Design review of a minibinder against phosphoribosyl-AMP cyclohydrolase

The target is phosphoribosyl-AMP cyclohydrolase: MTTHIDLDFSKGNGLVSAIAQDANSKEVLMCAFMNREAFETTLATGYAHYYSRSRDSLWKKGESSGHLQKIREIRVDCDQDCVLMLVEQTGVACHTGRRSCFYRRAVNTEELDFLDQDKTPGDTSEKA

The starting minibinder is: GYLNFNKNFNAREMAKLFKRKYEEIMKSKLSKKEKEKKLKKAVNFIVKLMKEMKLLEGLDVKKFKKKFLKKAKENAKAGMELLLEVGKRFQ

The two are predicted to dock like this:
């Protein structure tokens, strides 16, 4: 049984949130926005396209770097204003050269700490 | 339903994308001349995507683009049908 895709672009002023998750590791890679054109282009090509608010334009993820996001699955949230994309991520998702854009964590209302994705609990690389 | 991004599927989704762009252009309050300019841009965009997805391999791209623009100027259905014909090459 299927239904029509009925994304709600109205609550985000023409945009929905788009989360990219690694289809294999399940790591959340990044969050960005899609307008209707970006969503439709993603479906037409099988590669993630986003909407850049700062450039007011369609953006194919990885077009220049080759770090493309090939779509395996798209899920829609309960309010229909967010999509979860399970992707095959070539290379890295973050412009910082990191696999994921979520490389910092909040430690309080004013400070972020860097995640050490390869560290185990109690890693002694700290000098203190 | 699941997504199977084969070339036939890509062509069908591109036909839907074209229809959506066509409808947005025709609903606009733009002049006829401005609508024709936007339609040409939409055709160019779809052809660019088709090239990237290798849907136009073996075809003269310039000749295809001219034919697609001509069909698009007739109506949305004529443009969509041309795109669907491309997809059938990969059934």

All structures and effects on binding are a prediction model's presumably reasonable guesses, not measurements.

Round 1 makes the replacement E13M in the binder's first helix, and the modelled interface deteriorates. E13 rests against target L43 and A44. Methionine looks suited to those nonpolar neighbours, yet the model cannot place the variant confidently, and the contacts do not say why.

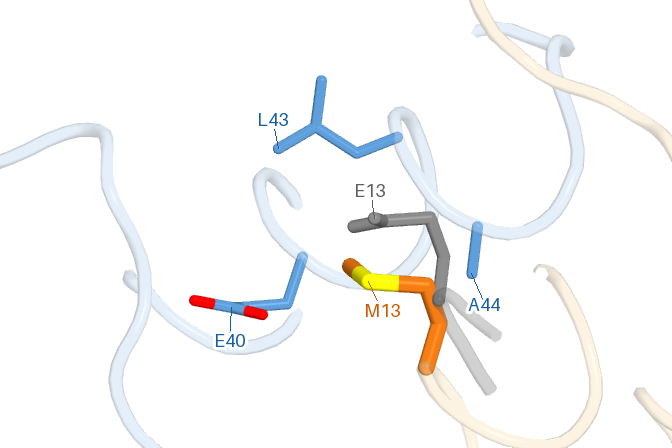
E13M beside target E40, L43 and A44, with the old side chain in gray, the new one in orange and the target's residues in blue. Only one of the repeated predictions is pictured each time, with dashes for its possible hydrogen bonds; the text follows the consensus of the predictions, so the two can differ.

Round 2 tries R20T, which underperforms the starting design in silico. Binder R20 lies against target R36 and E40, near the like charge of the former and salt-bridged to the latter. Threonine cannot keep that bridge, which may be why the pose becomes uncertain.

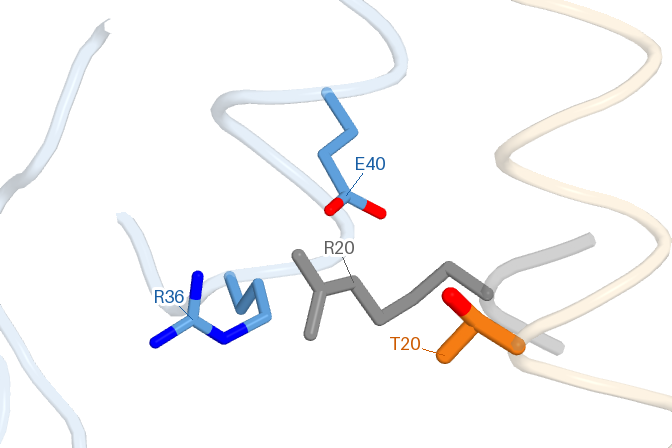
R20T with target R36 and E40.

Round 3, L3I, leaves the prediction about level. In the binder's opening loop, L3 leans on target I74, whereas isoleucine only grazes target L43 and R72. The exact fit here seems to matter little, and the starting design remains the incumbent.

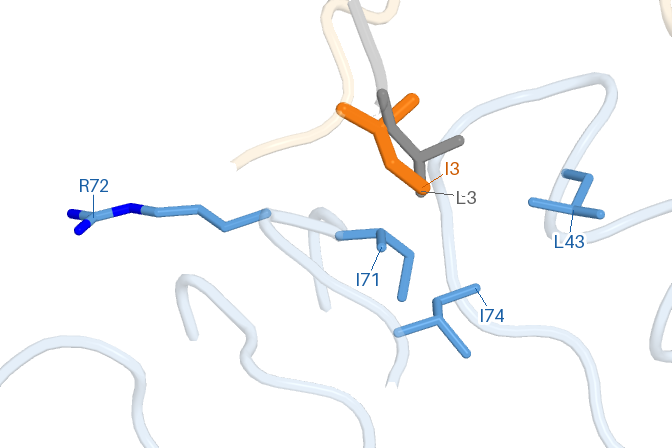
L3I among target L43, I71, R72 and I74.

With F5V in round 4, the design is less likely to bind, by the model. The ring of F5, in the same loop, covers target L43, G46 and I71. Valine is probably too short to span this nonpolar patch, and no reliable pose emerges.

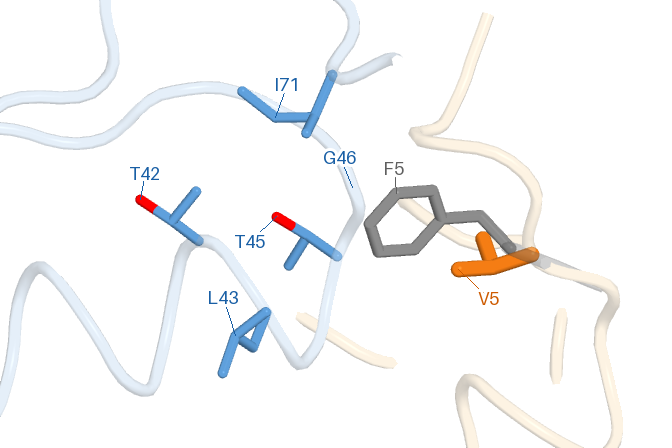
F5V, overlaid on the earlier pose, with target T42, L43, T45, G46 and I71.

Round 5 combines N10Q+M14F+R20T in the first helix, and the modelled interface improves. Where N10 only brushed target A44 and T45, the longer Q10 hydrogen-bonds to the backbone of A44. F14 sits on A44 as methionine did. T20 stays against target R36 and E40, trading the salt bridge for a hydrogen bond to E40 and removing a positive charge beside R36.

Elsewhere, binder L17 gains contact with target E37 and T41, while binder E24 nears the like charge of E37. The second helix loses the contact of L49 with target T41 and the salt bridges from K48 and E52 to target E63 and K60, respectively. Since R20T alone underperforms, the gain presumably depends on its companions, though neither can be singled out. This variant becomes the incumbent.

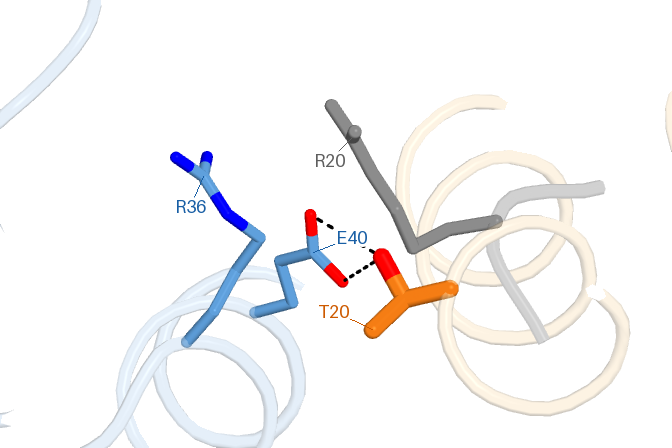
The R20T replacement next to target R36 and E40.

Round 6 tests F14L+L49V, which underperforms the incumbent by a wide margin in silico. Binder F14 and L49 rest on adjacent target residues, A44 and T45. Shrinking both may loosen the packing, and the model no longer settles on a pose.

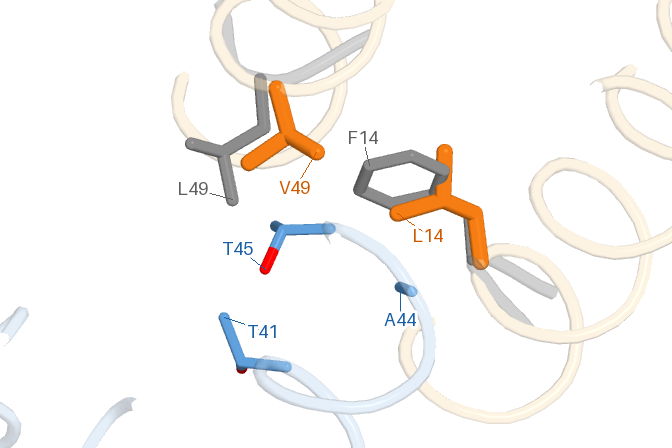
F14L+L49V with target T41, A44 and T45.

In round 7, G1E makes no appreciable difference to predicted binding. Neither residue at the binder's tip keeps a steady contact with the target, and the replacement is not retained.

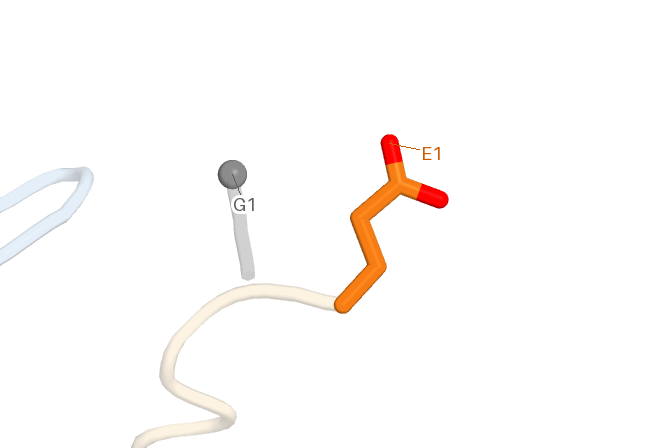
G1E, with the old binder overlaid on the new pose and no target residue near enough to draw.

Round 8 brings F9Y+Q10R+K65I, and the modelled interface deteriorates. Binder position 9 grazes target L43 either way, and position 65 makes no lasting contact. R10 gives up the backbone hydrogen bond and merely skims target A44, T45 and G46, while binder F5 loses its hold on L43. These losses plausibly explain the decline.

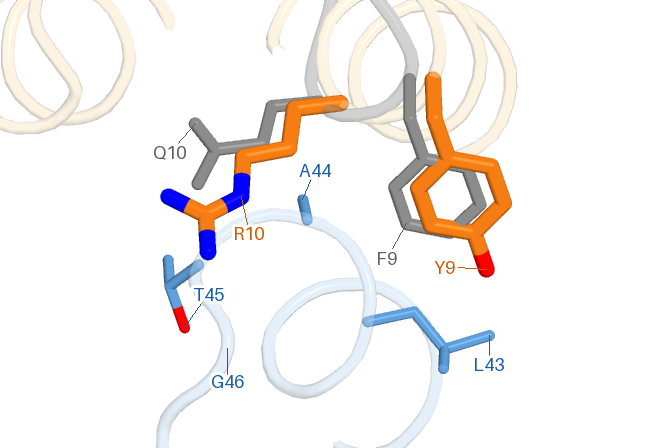
Q10R and F9Y with target L43, A44, T45 and G46.

The F14Y+L17N variant of round 9 is far less likely to bind, by the model, which finds no convincing placement for it. In the incumbent, F14 meets target A44, and L17 lies across target E37, E40 and T41. Both replacements add polar groups that may be costly to bury without hydrogen-bond partners.

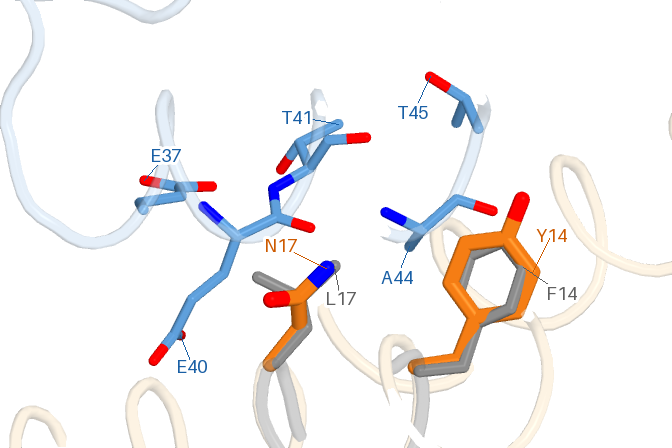
F14Y+L17N, overlaid on the earlier pose, with target E37, E40, T41, A44 and T45.

Round 10 introduces F14W+T20Y, and the modelled interface deteriorates sharply. Tryptophan adds bulk where F14 meets target A44, and tyrosine puts a large ring where T20 hydrogen-bonds to target E40. Crowding is a reasonable guess, but there is no dependable pose to check it against.

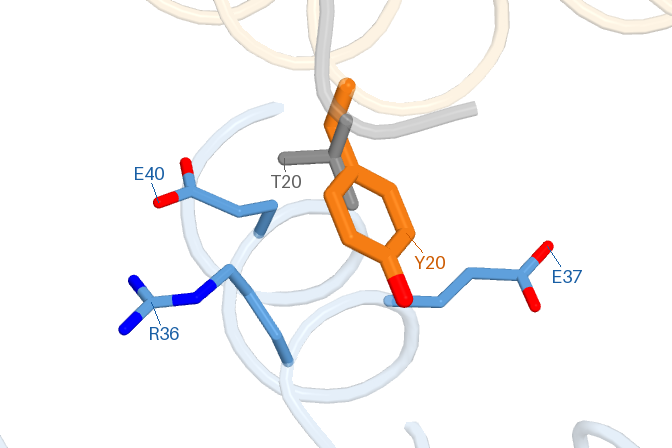
T20Y with target R36, E37 and E40.

In round 11, L3S+F14W heavily underperforms in silico, leaving the binder's position unresolved. Small, polar serine probably cannot reproduce the packing of L3 against target L43 and I74. Tryptophan may also fit poorly at target A44, and the two effects cannot be separated.

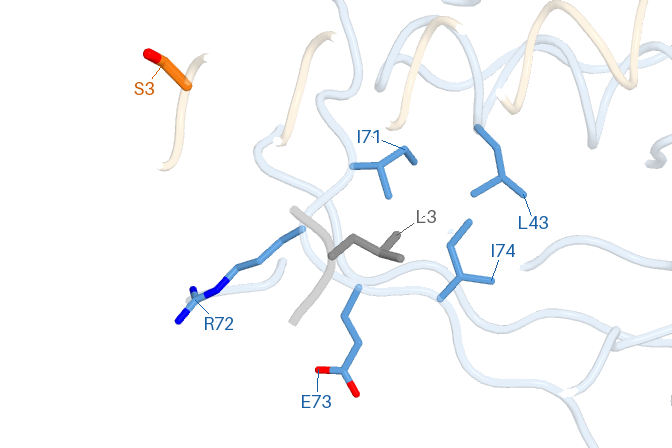
L3S, overlaid on the earlier pose, with target L43, I71, R72, E73 and I74.

Round 12, Y2P+T20R+E52D, yields a design less likely to bind, by the model. R20 restores the salt bridge to target E40, but also the like charge beside target R36, and binder L17 loses contact with target E37 and T41. P2 drops a faint contact with target R72, while binder position 52 has no steady partner either way. The loss of L17 packing may outweigh the recovered bridge.

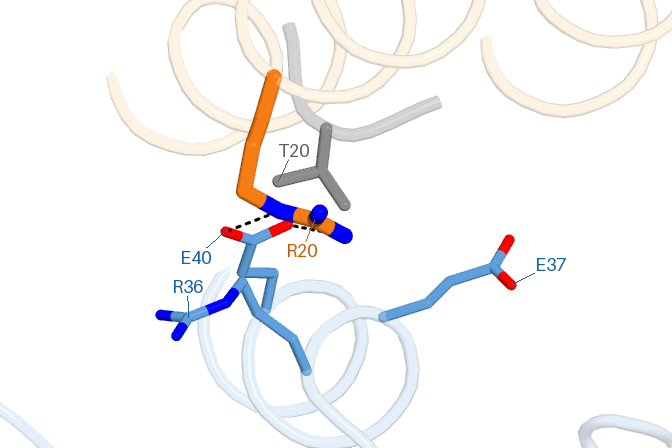
T20R with target R36, E37 and E40.

With F5V+F14W+K16G in round 13, the modelled interface deteriorates severely and no trustworthy pose remains. The variant removes the ring that covers target L43, G46 and I71 and enlarges the one on target A44. It also swaps K16, which brushes target E40, for a glycine that could weaken the helix. Any of these may contribute.

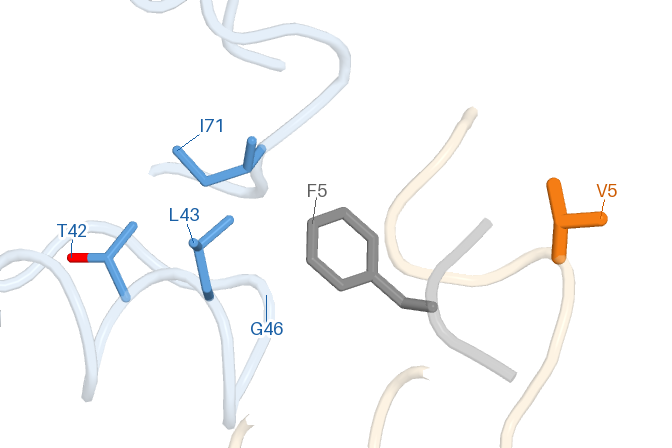
F5V, overlaid on the earlier pose, with target T42, L43, G46 and I71.

Round 14 returns to E13M, which greatly outperforms the incumbent from round 5 in silico and is carried forward. M13 touches target L43 and A44 just as glutamate did, and binder Q10 now also nestles against A44. A nonpolar side chain presumably avoids the cost of burying a charge there. Because the same replacement underperforms in round 1, that benefit appears to need the setting created by N10Q+M14F+R20T.

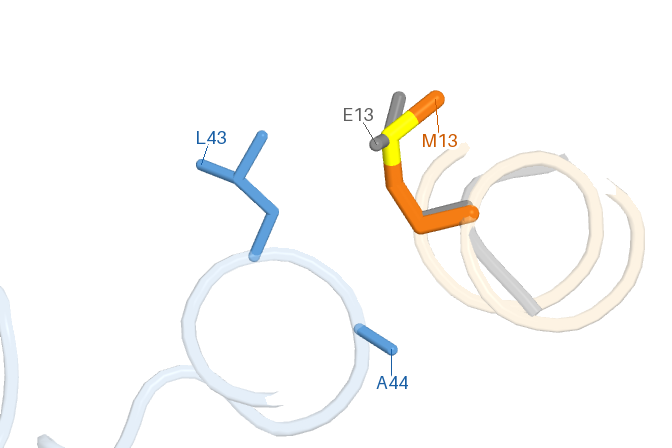
E13M with target L43 and A44.

Round 15 pairs Y2P+K16R, and the modelled interface improves, giving a new incumbent. K16 simply rested against target E40, whereas R16 forms a salt bridge with it and both lies against and hydrogen-bonds to target H4. Arginine's broad charged end can serve several partners, which may offset its nearness to target R36. Meanwhile, the packing of Y2 against target E73 gives way to a light touch of P2 on target R72. The contacts point to R16, but neither replacement is tested alone.

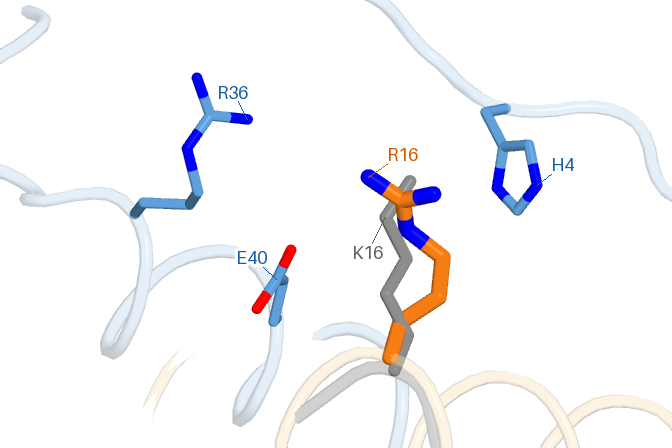
K16R with target H4, R36 and E40.

After L17M+L49A in round 16, the design is much less likely to bind, by the model, and its placement is uncertain. Flexible methionine may fit target E37, E40 and T41 less snugly than L17, and alanine probably falls short of target T45, which L49 reaches.

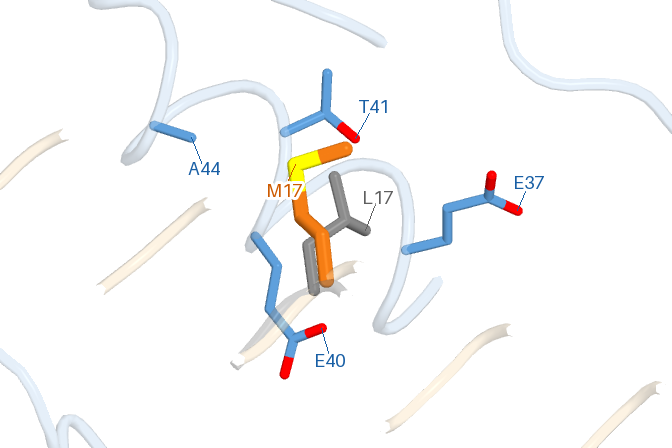
L17M with target E37, E40, T41 and A44.

Round 17 tries M13Q+R16K+L55M, which underperforms in silico. Q13 keeps contact with target L43 and A44 but is more polar. K16 still touches target E40, without the salt bridge or the link to target H4, and binder position 55 has no steady contact either way. New packing of binder T20 on target E40 and binder K21 on target E37 apparently does not compensate.

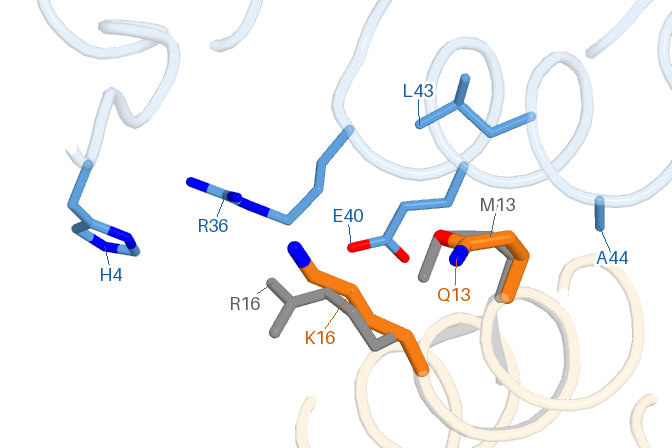
R16K and M13Q with target H4, R36, E40, L43 and A44.

Round 18 makes L49F in the second helix, and the modelled interface deteriorates greatly. Phenylalanine meets target T45 as leucine did, and binder K21 gains packing against target E37, so the contacts do not explain the drop. The rigid ring may be an awkward shape for this site.

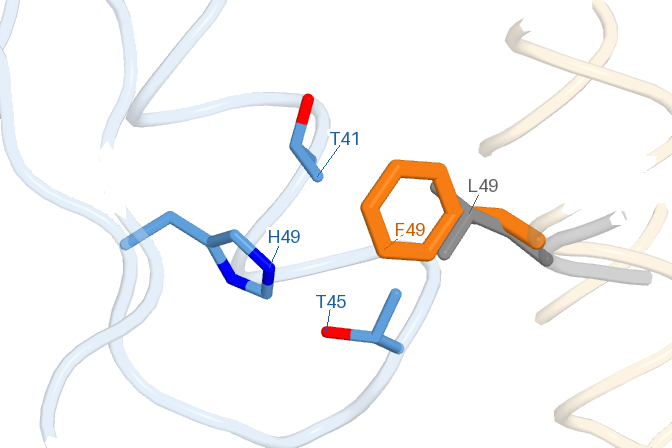
L49F with target T41, T45 and H49.

The best design overall is the incumbent from round 15, carrying Y2P+N10Q+E13M+M14F+K16R+R20T. It far outperforms the starting design in silico, and its interface is predicted with confidence.

Its sequence is: GPLNFNKNFQARMFARLFKTKYEEIMKSKLSKKEKEKKLKKAVNFIVKLMKEMKLLEGLDVKKFKKKFLKKAKENAKAGMELLLEVGKRFQ

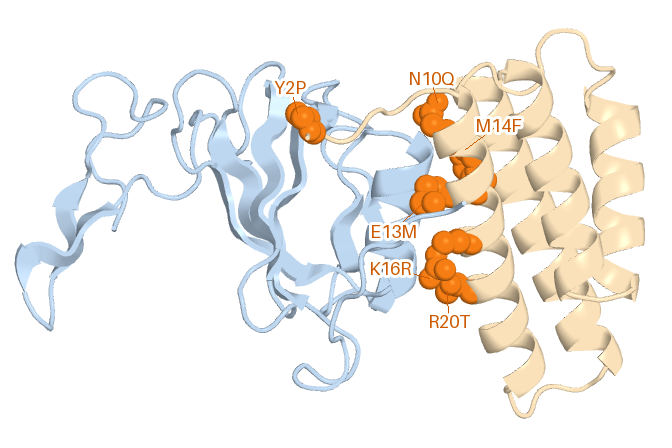
The whole final complex, with the target in pale blue, the binder in pale orange and the side chains that differ from the start as orange spheres.

The predictions favor a binder that covers the target helix from R36 to T45 with closely fitted nonpolar side chains. That means binder M13 on target L43 and A44, F14 on A44, L17 across E37, E40 and T41, and L49 on T45. In the binder's loop, they favor the F5 ring over target L43, G46 and I71, with leucine or isoleucine at position 3. Binder F45 on target L58, M53 on target T45 and the K21 salt bridge to target E37 persist, but are untested.

The favored polar contacts run from binder Q10 to the backbone of target A44, from R16 to target H4 and E40, and from a compact T20 to target E40. These preferences come from combined replacements, and both T20 and M13 underperform when placed alone in the starting design.

The clearest things to avoid are valine at binder position 5 and phenylalanine at 49. On the weaker evidence of combinations, the predictions also disfavor leucine, tyrosine or tryptophan at 14, asparagine or methionine at 17, smaller residues at 49, serine at 3, arginine at 10 and tyrosine at 20.